The starting design is an 82-residue minibinder against a DUF3710 domain-containing protein from Spongiactinospora.

Target: MFRRRRRHAEPEADAAAPAPAPAPARESGPWDADESYPERGRVDLGGLLLPVIEGSDIRLIAPAEQIVGVAVLVDESALQLHVLAAPRSSGLWDEVRAELAEGVKKAGGTTEEREGSFGTELIGRIPVEGQDAQTVRYVGVDGPRWLLHAVFSGRAATDEAAAEPLEVVVRDVVVVRGEGPMAPKDTIELRQPPETHPAGDDAEGEGPDLDPFRRGPEITETR

Starting binder: QEGVKYAEIRIRLSSNDKRFNLFFIIIFEFLSQYPDIELVGIEIEVEGDDERMRALVEGFVKFLRKVFPDRSFDFRVLYEEQ

A model of the two together, with the target as the first chain:
Amino acid sequence: MFRRRRRHAEPEADAAAPAPAPAPARESGPWDADESYPERGRVDLGGLLLPVIEGSDIRLIAPAEQIVGVAVLVDESALQLHVLAAPRSSGLWDEVRAELAEGVKKAGGTTEEREGSFGTELIGRIPVEGQDAQTVRYVGVDGPRWLLHAVFSGRAATDEAAAEPLEVVVRDVVVVRGEGPMAPKDTIELRQPPETHPAGDDAEGEGPDLDPFRRGPEITETR
Amino acid sequence: QEGVKYAEIRIRLSSNDKRFNLFFIIIFEFLSQYPDIELVGIEIEVEGDDERMRALVEGFVKFLRKVFPDRSFDFRVLYEEQ
């Protein structure tokens, strides 16, 4: 008598755990790590879970051994990602956008603001000697206690079709803010992923290369 | 412990690499975001050697020195014949 099971034992079958949330509305990241987000093959960079695009070249931006960002290169396009700590109140992107605009102007360039799929974007045109001005597209997405700052360059800055694969990356990243206290605009440090190479060391795997920019020797006494 | 005062950046390109400007813009954006870095070492290795690539690198070097006049740049450009 007795036993009604709770089903919990029941397996499974019906538990067809429809757990995977297929809701399209959640396909629009970037997500916070405490949200429910689609399961995907992402590289764990600590403060950022980065989806991998076939054919991409992934580089870490790591001055003085401190990884502060990541760049994803595809064909003639690049996407740079940085994560900054932010207060719970909104508005960090507006301030950072104004600072970026001043930086472009200081470099002799011009800027304009534009509404895009991520909100207000800054379009910069940067003069480089001996070349046409380079267009750069600055994007920011405010999240809970963080700002994801994305920079599109090359063809992705001006060509919608070239930008699409990289915009998908931005909409599919997961930001891992962590619990520690941080001042606003502090960089949320990234880390190298665990090394993985199924074919031994000399087989040049086909995966993305995650060791791009050499870090400087340390004159900074970062300790 | 703040105050990362030095950065070293190394880039490898082929002389036909269409991504040349992407790396230069990545460097420009990085330096713009970290104004406290005072010493910047930049090493560019180019697979191949031609006058167009040399002119592009020279233009970028001049651009960085002009835009960031308060930084100390150490450029090293290596062209490999293959």

The binder lays its first helix across the target's strands. Its L22, F23, I25 and I26 pack against target residues including L73, A78, Q80 and V136, and its E29 hydrogen-bonds to target Y138. From the second helix, F63 rests on target I126 and P127. All structures and outcomes here are predictions, with no binding measurements behind them.

## Round 1: positions 6 and 21

The binder changes from Y to I at position 6 and N to L at position 21, and the predicted effect is neutral. Y6 only grazes the target, and I6 has no steady contact. L21 packs on target Q131 but cannot make the amide's hydrogen bond. Elsewhere, binder K18 loses its salt bridge to target E76, while binder K62 reaches target E129. The starting design stays.

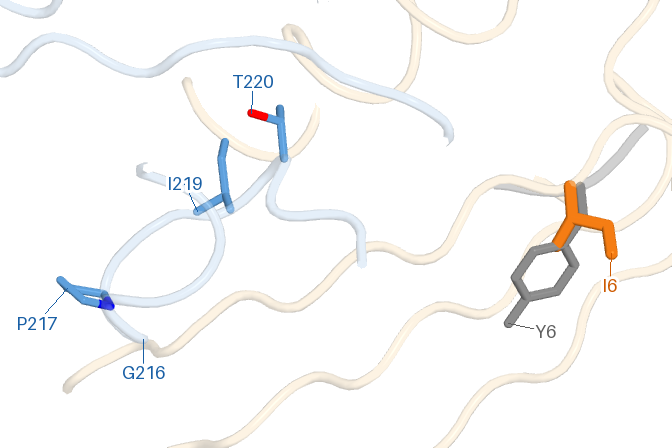
Y to I at position 6 near target P217 and T220, with the old side chain gray, the new one orange and target residues blue. Only one of the repeated predictions is pictured each time, with dashes for its possible hydrogen bonds; a bond that most other predictions lack is treated as absent in the text.

## Round 2: positions 29 and 56

E to M at position 29 and L to T at position 56 give a poorer predicted binder. Methionine keeps the packing on target Y138 and V151 but gives up glutamate's hydrogen bond to Y138. The shorter T56 largely withdraws from target Q131. Either loss could matter, and neither substitution is kept.

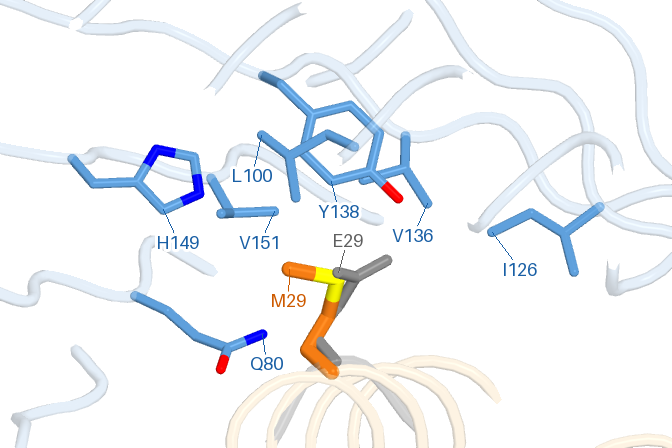
E to M at position 29, with target Y138, V136 and V151.

## Round 3: positions 8 and 22

With E to D at position 8 and L to F at position 22, the predicted effect is negative. On the first helix, F22 keeps leucine's contacts with target E76, S77 and A78 but trades L73 for G154, so a flat ring may fit less well. D8 gains a backbone hydrogen bond with target T220, yet the pair is dropped.

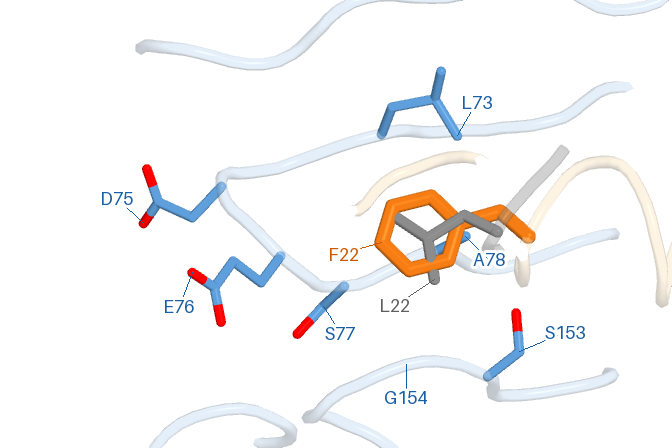
L to F at position 22, with target L73, E76, S77, A78 and G154.

## Round 4: positions 4 and 34

V to F at position 4 and Y to W at position 34 leave predicted binding about the same. Neither residue at position 4 holds a target contact. In the loop after the first helix, W34 keeps target V68 and adds H82 but loses tyrosine's hydrogen bond to T187, possibly an even trade. Binder K18 again loses its salt bridge. The start remains the best design so far.

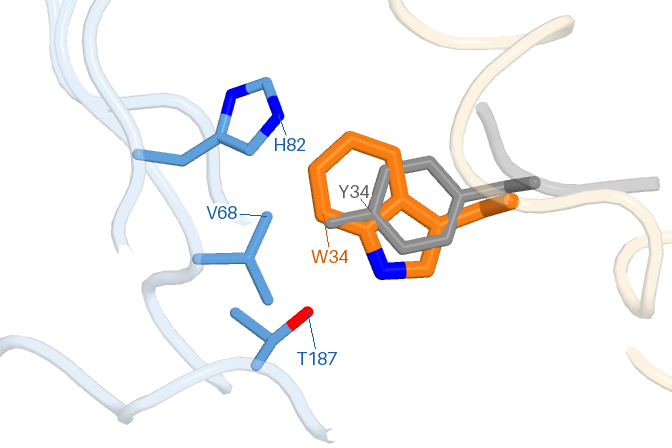
Y to W at position 34, with target V68, H82 and T187.

## Round 5: positions 9 and 10

I to A at position 9 and R to H at position 10 make a better predicted binder. Both sit on the first strand. I9 has no steady contact, whereas A9 packs on target F213 in a shifted pose, perhaps because a smaller side chain lets that target loop approach. R10 brushes target P212, R214 and R215, and H10 only R214; removing a positive charge near arginines may also help. Both substitutions carry forward, despite the loss of binder K18's salt bridge.

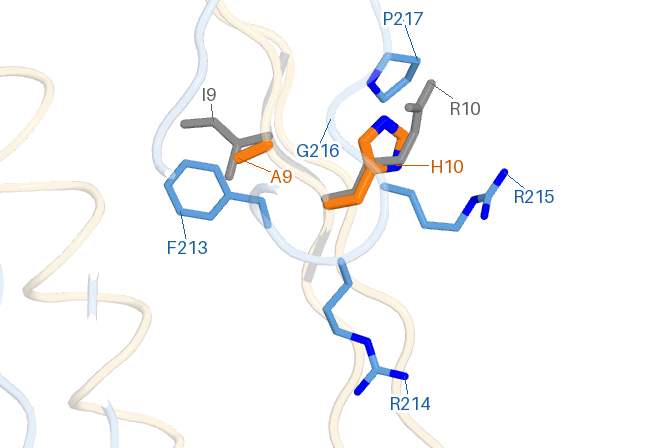
I to A at position 9 and R to H at position 10, with target F213, R214 and R215.

## Round 6: positions 29 and 34

For E to P at position 29 with Y to F at position 34, the predicted effect is strongly negative. P29 loses the hydrogen bond to target Y138 and most of its packing, and proline probably distorts the helix. F34 keeps target V68 but lacks the hydroxyl that bonds to T187. The pose shifts. I suspect the proline more, since round 4 tolerates losing the T187 bond, but both are discarded.

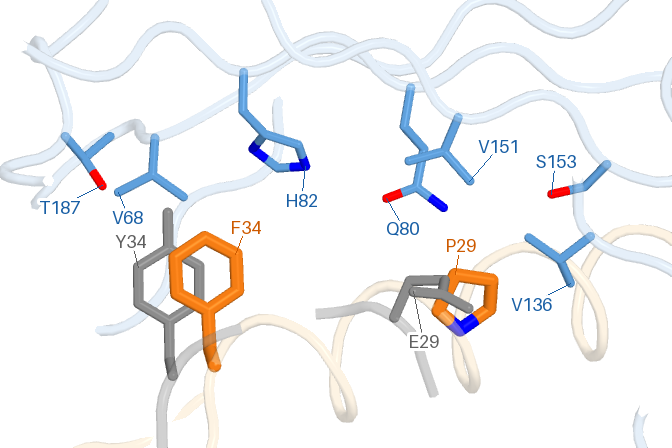
E to P at position 29 and Y to F at position 34, with target V68, V151 and T187.

## Round 7: positions 7 and 22

A to Y at position 7 plus L to H at position 22 is a poorer predicted binder than the round 5 design. Locally, both look like gains: Y7 packs on target P63, and H22 keeps leucine's partners while hydrogen-bonding to the backbone of target S77. However, the pose shifts, and binder E29, Q33 and F63 lose packing on target V151, H82 and V128, respectively. Those losses may outweigh the gains, and the pair is not kept.

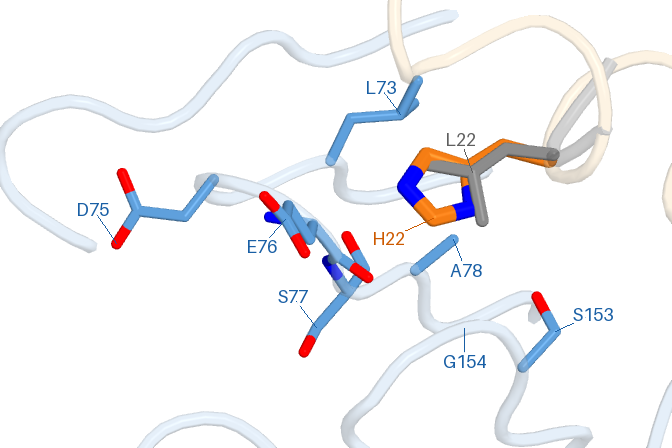
L to H at position 22, with target L73, E76, S77 and A78.

## Round 8: positions 18 and 74

The predicted effect of K to F at position 18 and D to E at position 74 is negative. F18 packs on target E76 as lysine does, and E74 no longer sits near the like charge of target E221. The contacts don't explain the decline, though an uncharged ring is a less natural neighbor for glutamate. The round 5 design stays.

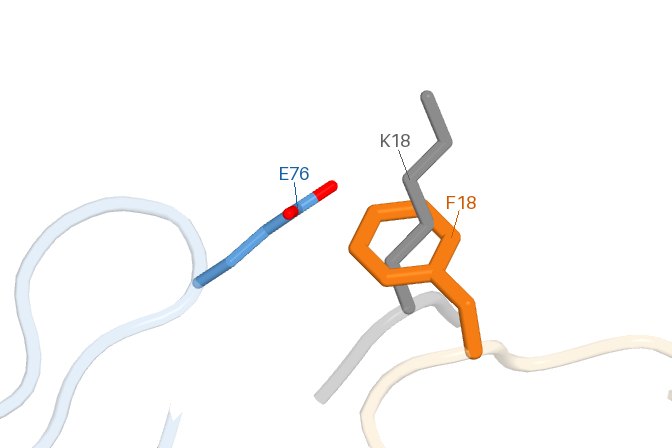
K to F at position 18, beside target E76.

## Round 9: positions 33 and 60

Q to L at position 33 and F to Y at position 60 yield a poorer predicted binder. L33 keeps glutamine's packing on target H82 and adds H149, while Y60 goes from grazing target V128 to packing on it and Q131. As the pose shifts, binder Y34 exchanges its hydrogen bond with target T187 for bonds to H82 and the V68 backbone. The cause is unclear from these contacts, and both substitutions are dropped.

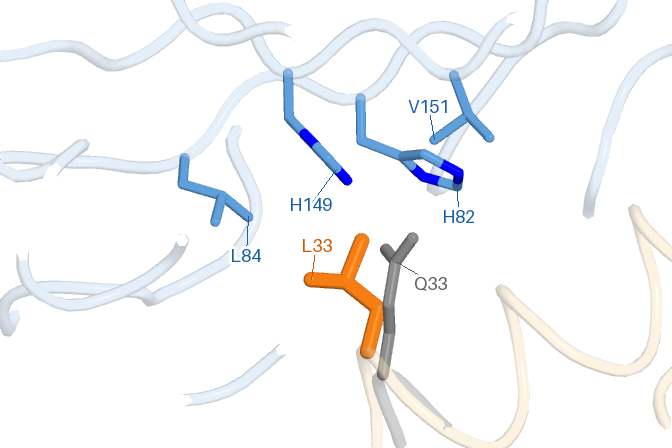
Q to L at position 33, with target H82 and H149.

## Round 10: positions 37 and 63

I to V at position 37 and F to V at position 63 have a negative predicted effect. V37 loses a faint contact with target P63. Binder F63 spans target I126, P127 and V128, whereas valine reaches only V128, and the pose shifts. Uncovering that hydrophobic patch is the likelier cost. Neither substitution carries forward.

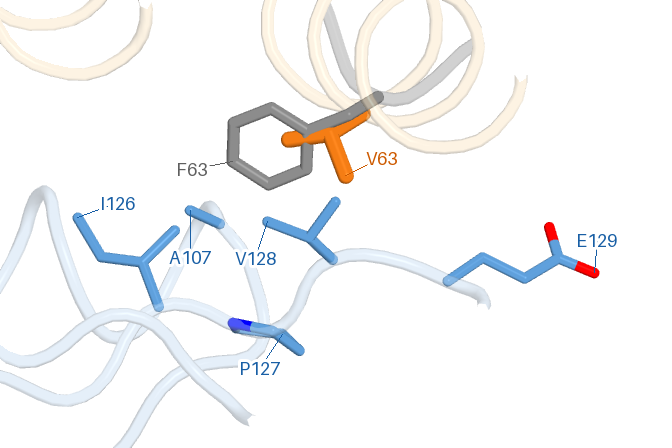
F to V at position 63, with target I126, P127 and V128.

## Round 11: positions 13 and 30

With L to I at position 13 and F to K at position 30, the result is a better predicted binder. Position 13 has no steady target contact either way. K30 keeps phenylalanine's contact with target I61 but trades P63 for F213, presumably packing through its aliphatic stem. Binder L31 also reaches target F213, and binder Y6 reaches target P217. A flexible side chain may leave that target loop more room, although position 13 could contribute indirectly. This becomes the best design so far.

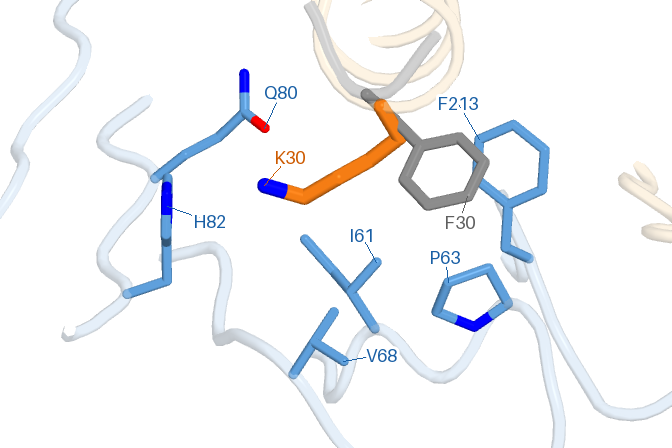
F to K at position 30, with target I61, P63 and F213.

## Round 12: positions 19 and 21

R to Y at position 19 with N to P at position 21 produces a far poorer predicted binder. No reliable pose emerges, so the new contacts are unknown. Beforehand, R19 only skims target D75, while N21 hydrogen-bonds to target Q131 and Q134. Since round 1 tolerates leucine at 21, proline's backbone constraint seems a likelier problem than lost hydrogen bonds alone. Both are rejected.

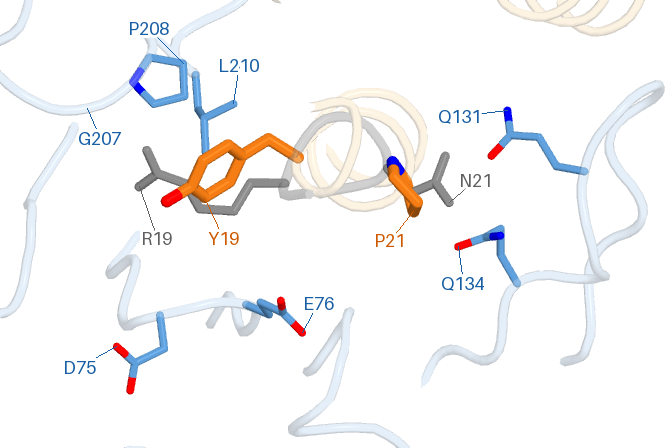
R to Y at position 19 and N to P at position 21, with target D75, Q131 and Q134.

## Round 13: positions 11 and 33

For I to L at position 11 and Q to R at position 33, the predicted effect is strongly negative. The model cannot place this binder confidently. In the best design so far, I11 lightly touches target L210, and Q33 packs on and hydrogen-bonds to target H82. Long, charged arginine may not fit there, or L11 may disturb the binder's fold. The round 11 design stands.

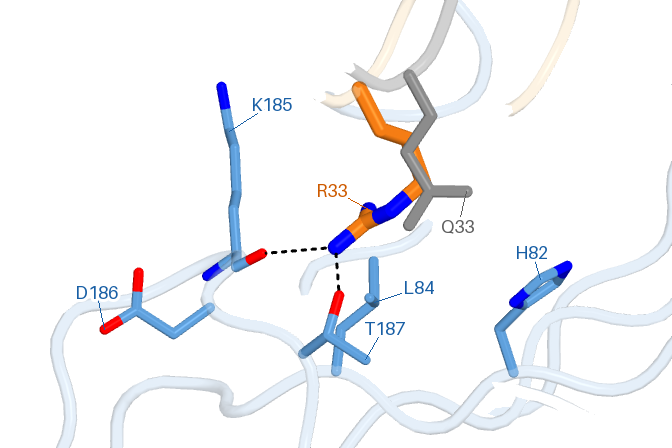
Q to R at position 33, with target H82, K185 and T187.

## Round 14: positions 56 and 59

L to M at position 56 and G to S at position 59 make no clear predicted difference. M56 grazes target Q131 just as leucine does. Where glycine hardly meets the target, S59 hydrogen-bonds to the E129 backbone and packs on Q131. Losses elsewhere, including binder N21's bond to target Q134, may cancel that gain. The pair is not kept.

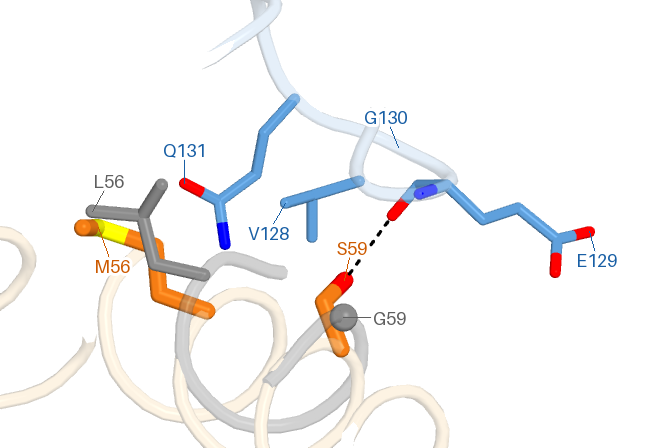
L to M at position 56 and G to S at position 59, with target E129 and Q131.

## Round 15: positions 23 and 28

F to Y at position 23 and F to Y at position 28 give a poorer predicted binder. Y23 keeps target L73 but trades L210 for P217, while Y28 retains target A107 and I126. The pose shifts, and the binder's first strand loses packing on target P212, F213 and P217. The added hydroxyls show no hydrogen bonds to the target and may be unwelcome on these nonpolar surfaces. Both are dropped.

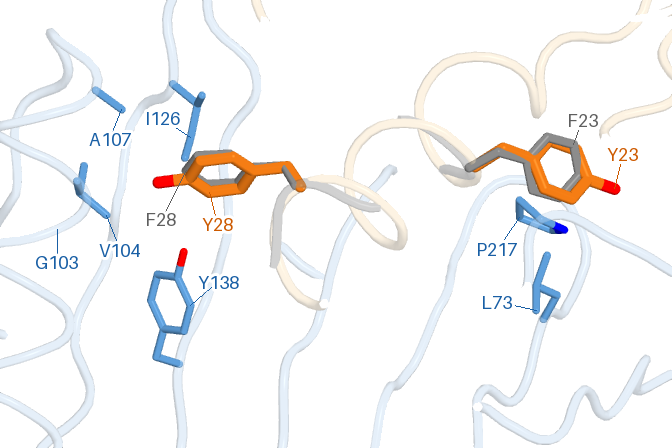
F to Y at positions 23 and 28, with target L73, A107, I126 and P217.

## What the predictions favor

The best design overall comes from round 11. It is a better predicted binder than the start, with a confidently modelled interface, and carries A9, H10, I13 and K30.

Final binder: QEGVKYAEAHIRISSNDKRFNLFFIIIFEKLSQYPDIELVGIEIEVEGDDERMRALVEGFVKFLRKVFPDRSFDFRVLYEEQ

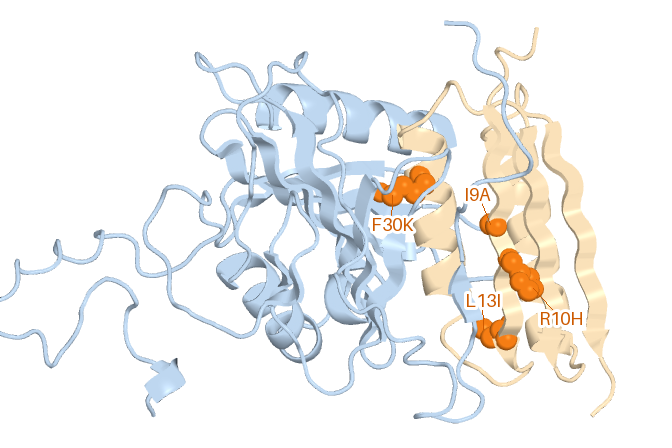
The final complex, with the target pale blue, the binder pale orange and side chains that differ from the start as orange spheres.

Because substitutions come in pairs, single-position preferences are inferences. The predictions favor an intact first helix with a hydrophobic face: aliphatic side chains at binder positions 22, 25 and 26 against the target's strands, and phenylalanines at 23 and 28. A large ring at binder position 63 covers target I126 and P127. Among the polar contacts, binder E29 and Q33 suit target Y138 and H82, while position 34 accepts tyrosine or tryptophan against target V68.

Both improvements bring packing on the target loop around F213. They favor a small residue at binder position 9, histidine over arginine at 10, and flexible lysine at 30. In the final model, binder E8 also forms a backbone hydrogen bond with target R214.

The predictions argue against proline in the first helix, rings at 22, leucine or arginine at 33, hydroxyls at 23 and 28, and a small residue at 63. They also caution against adding a local contact that shifts the rest of the interface.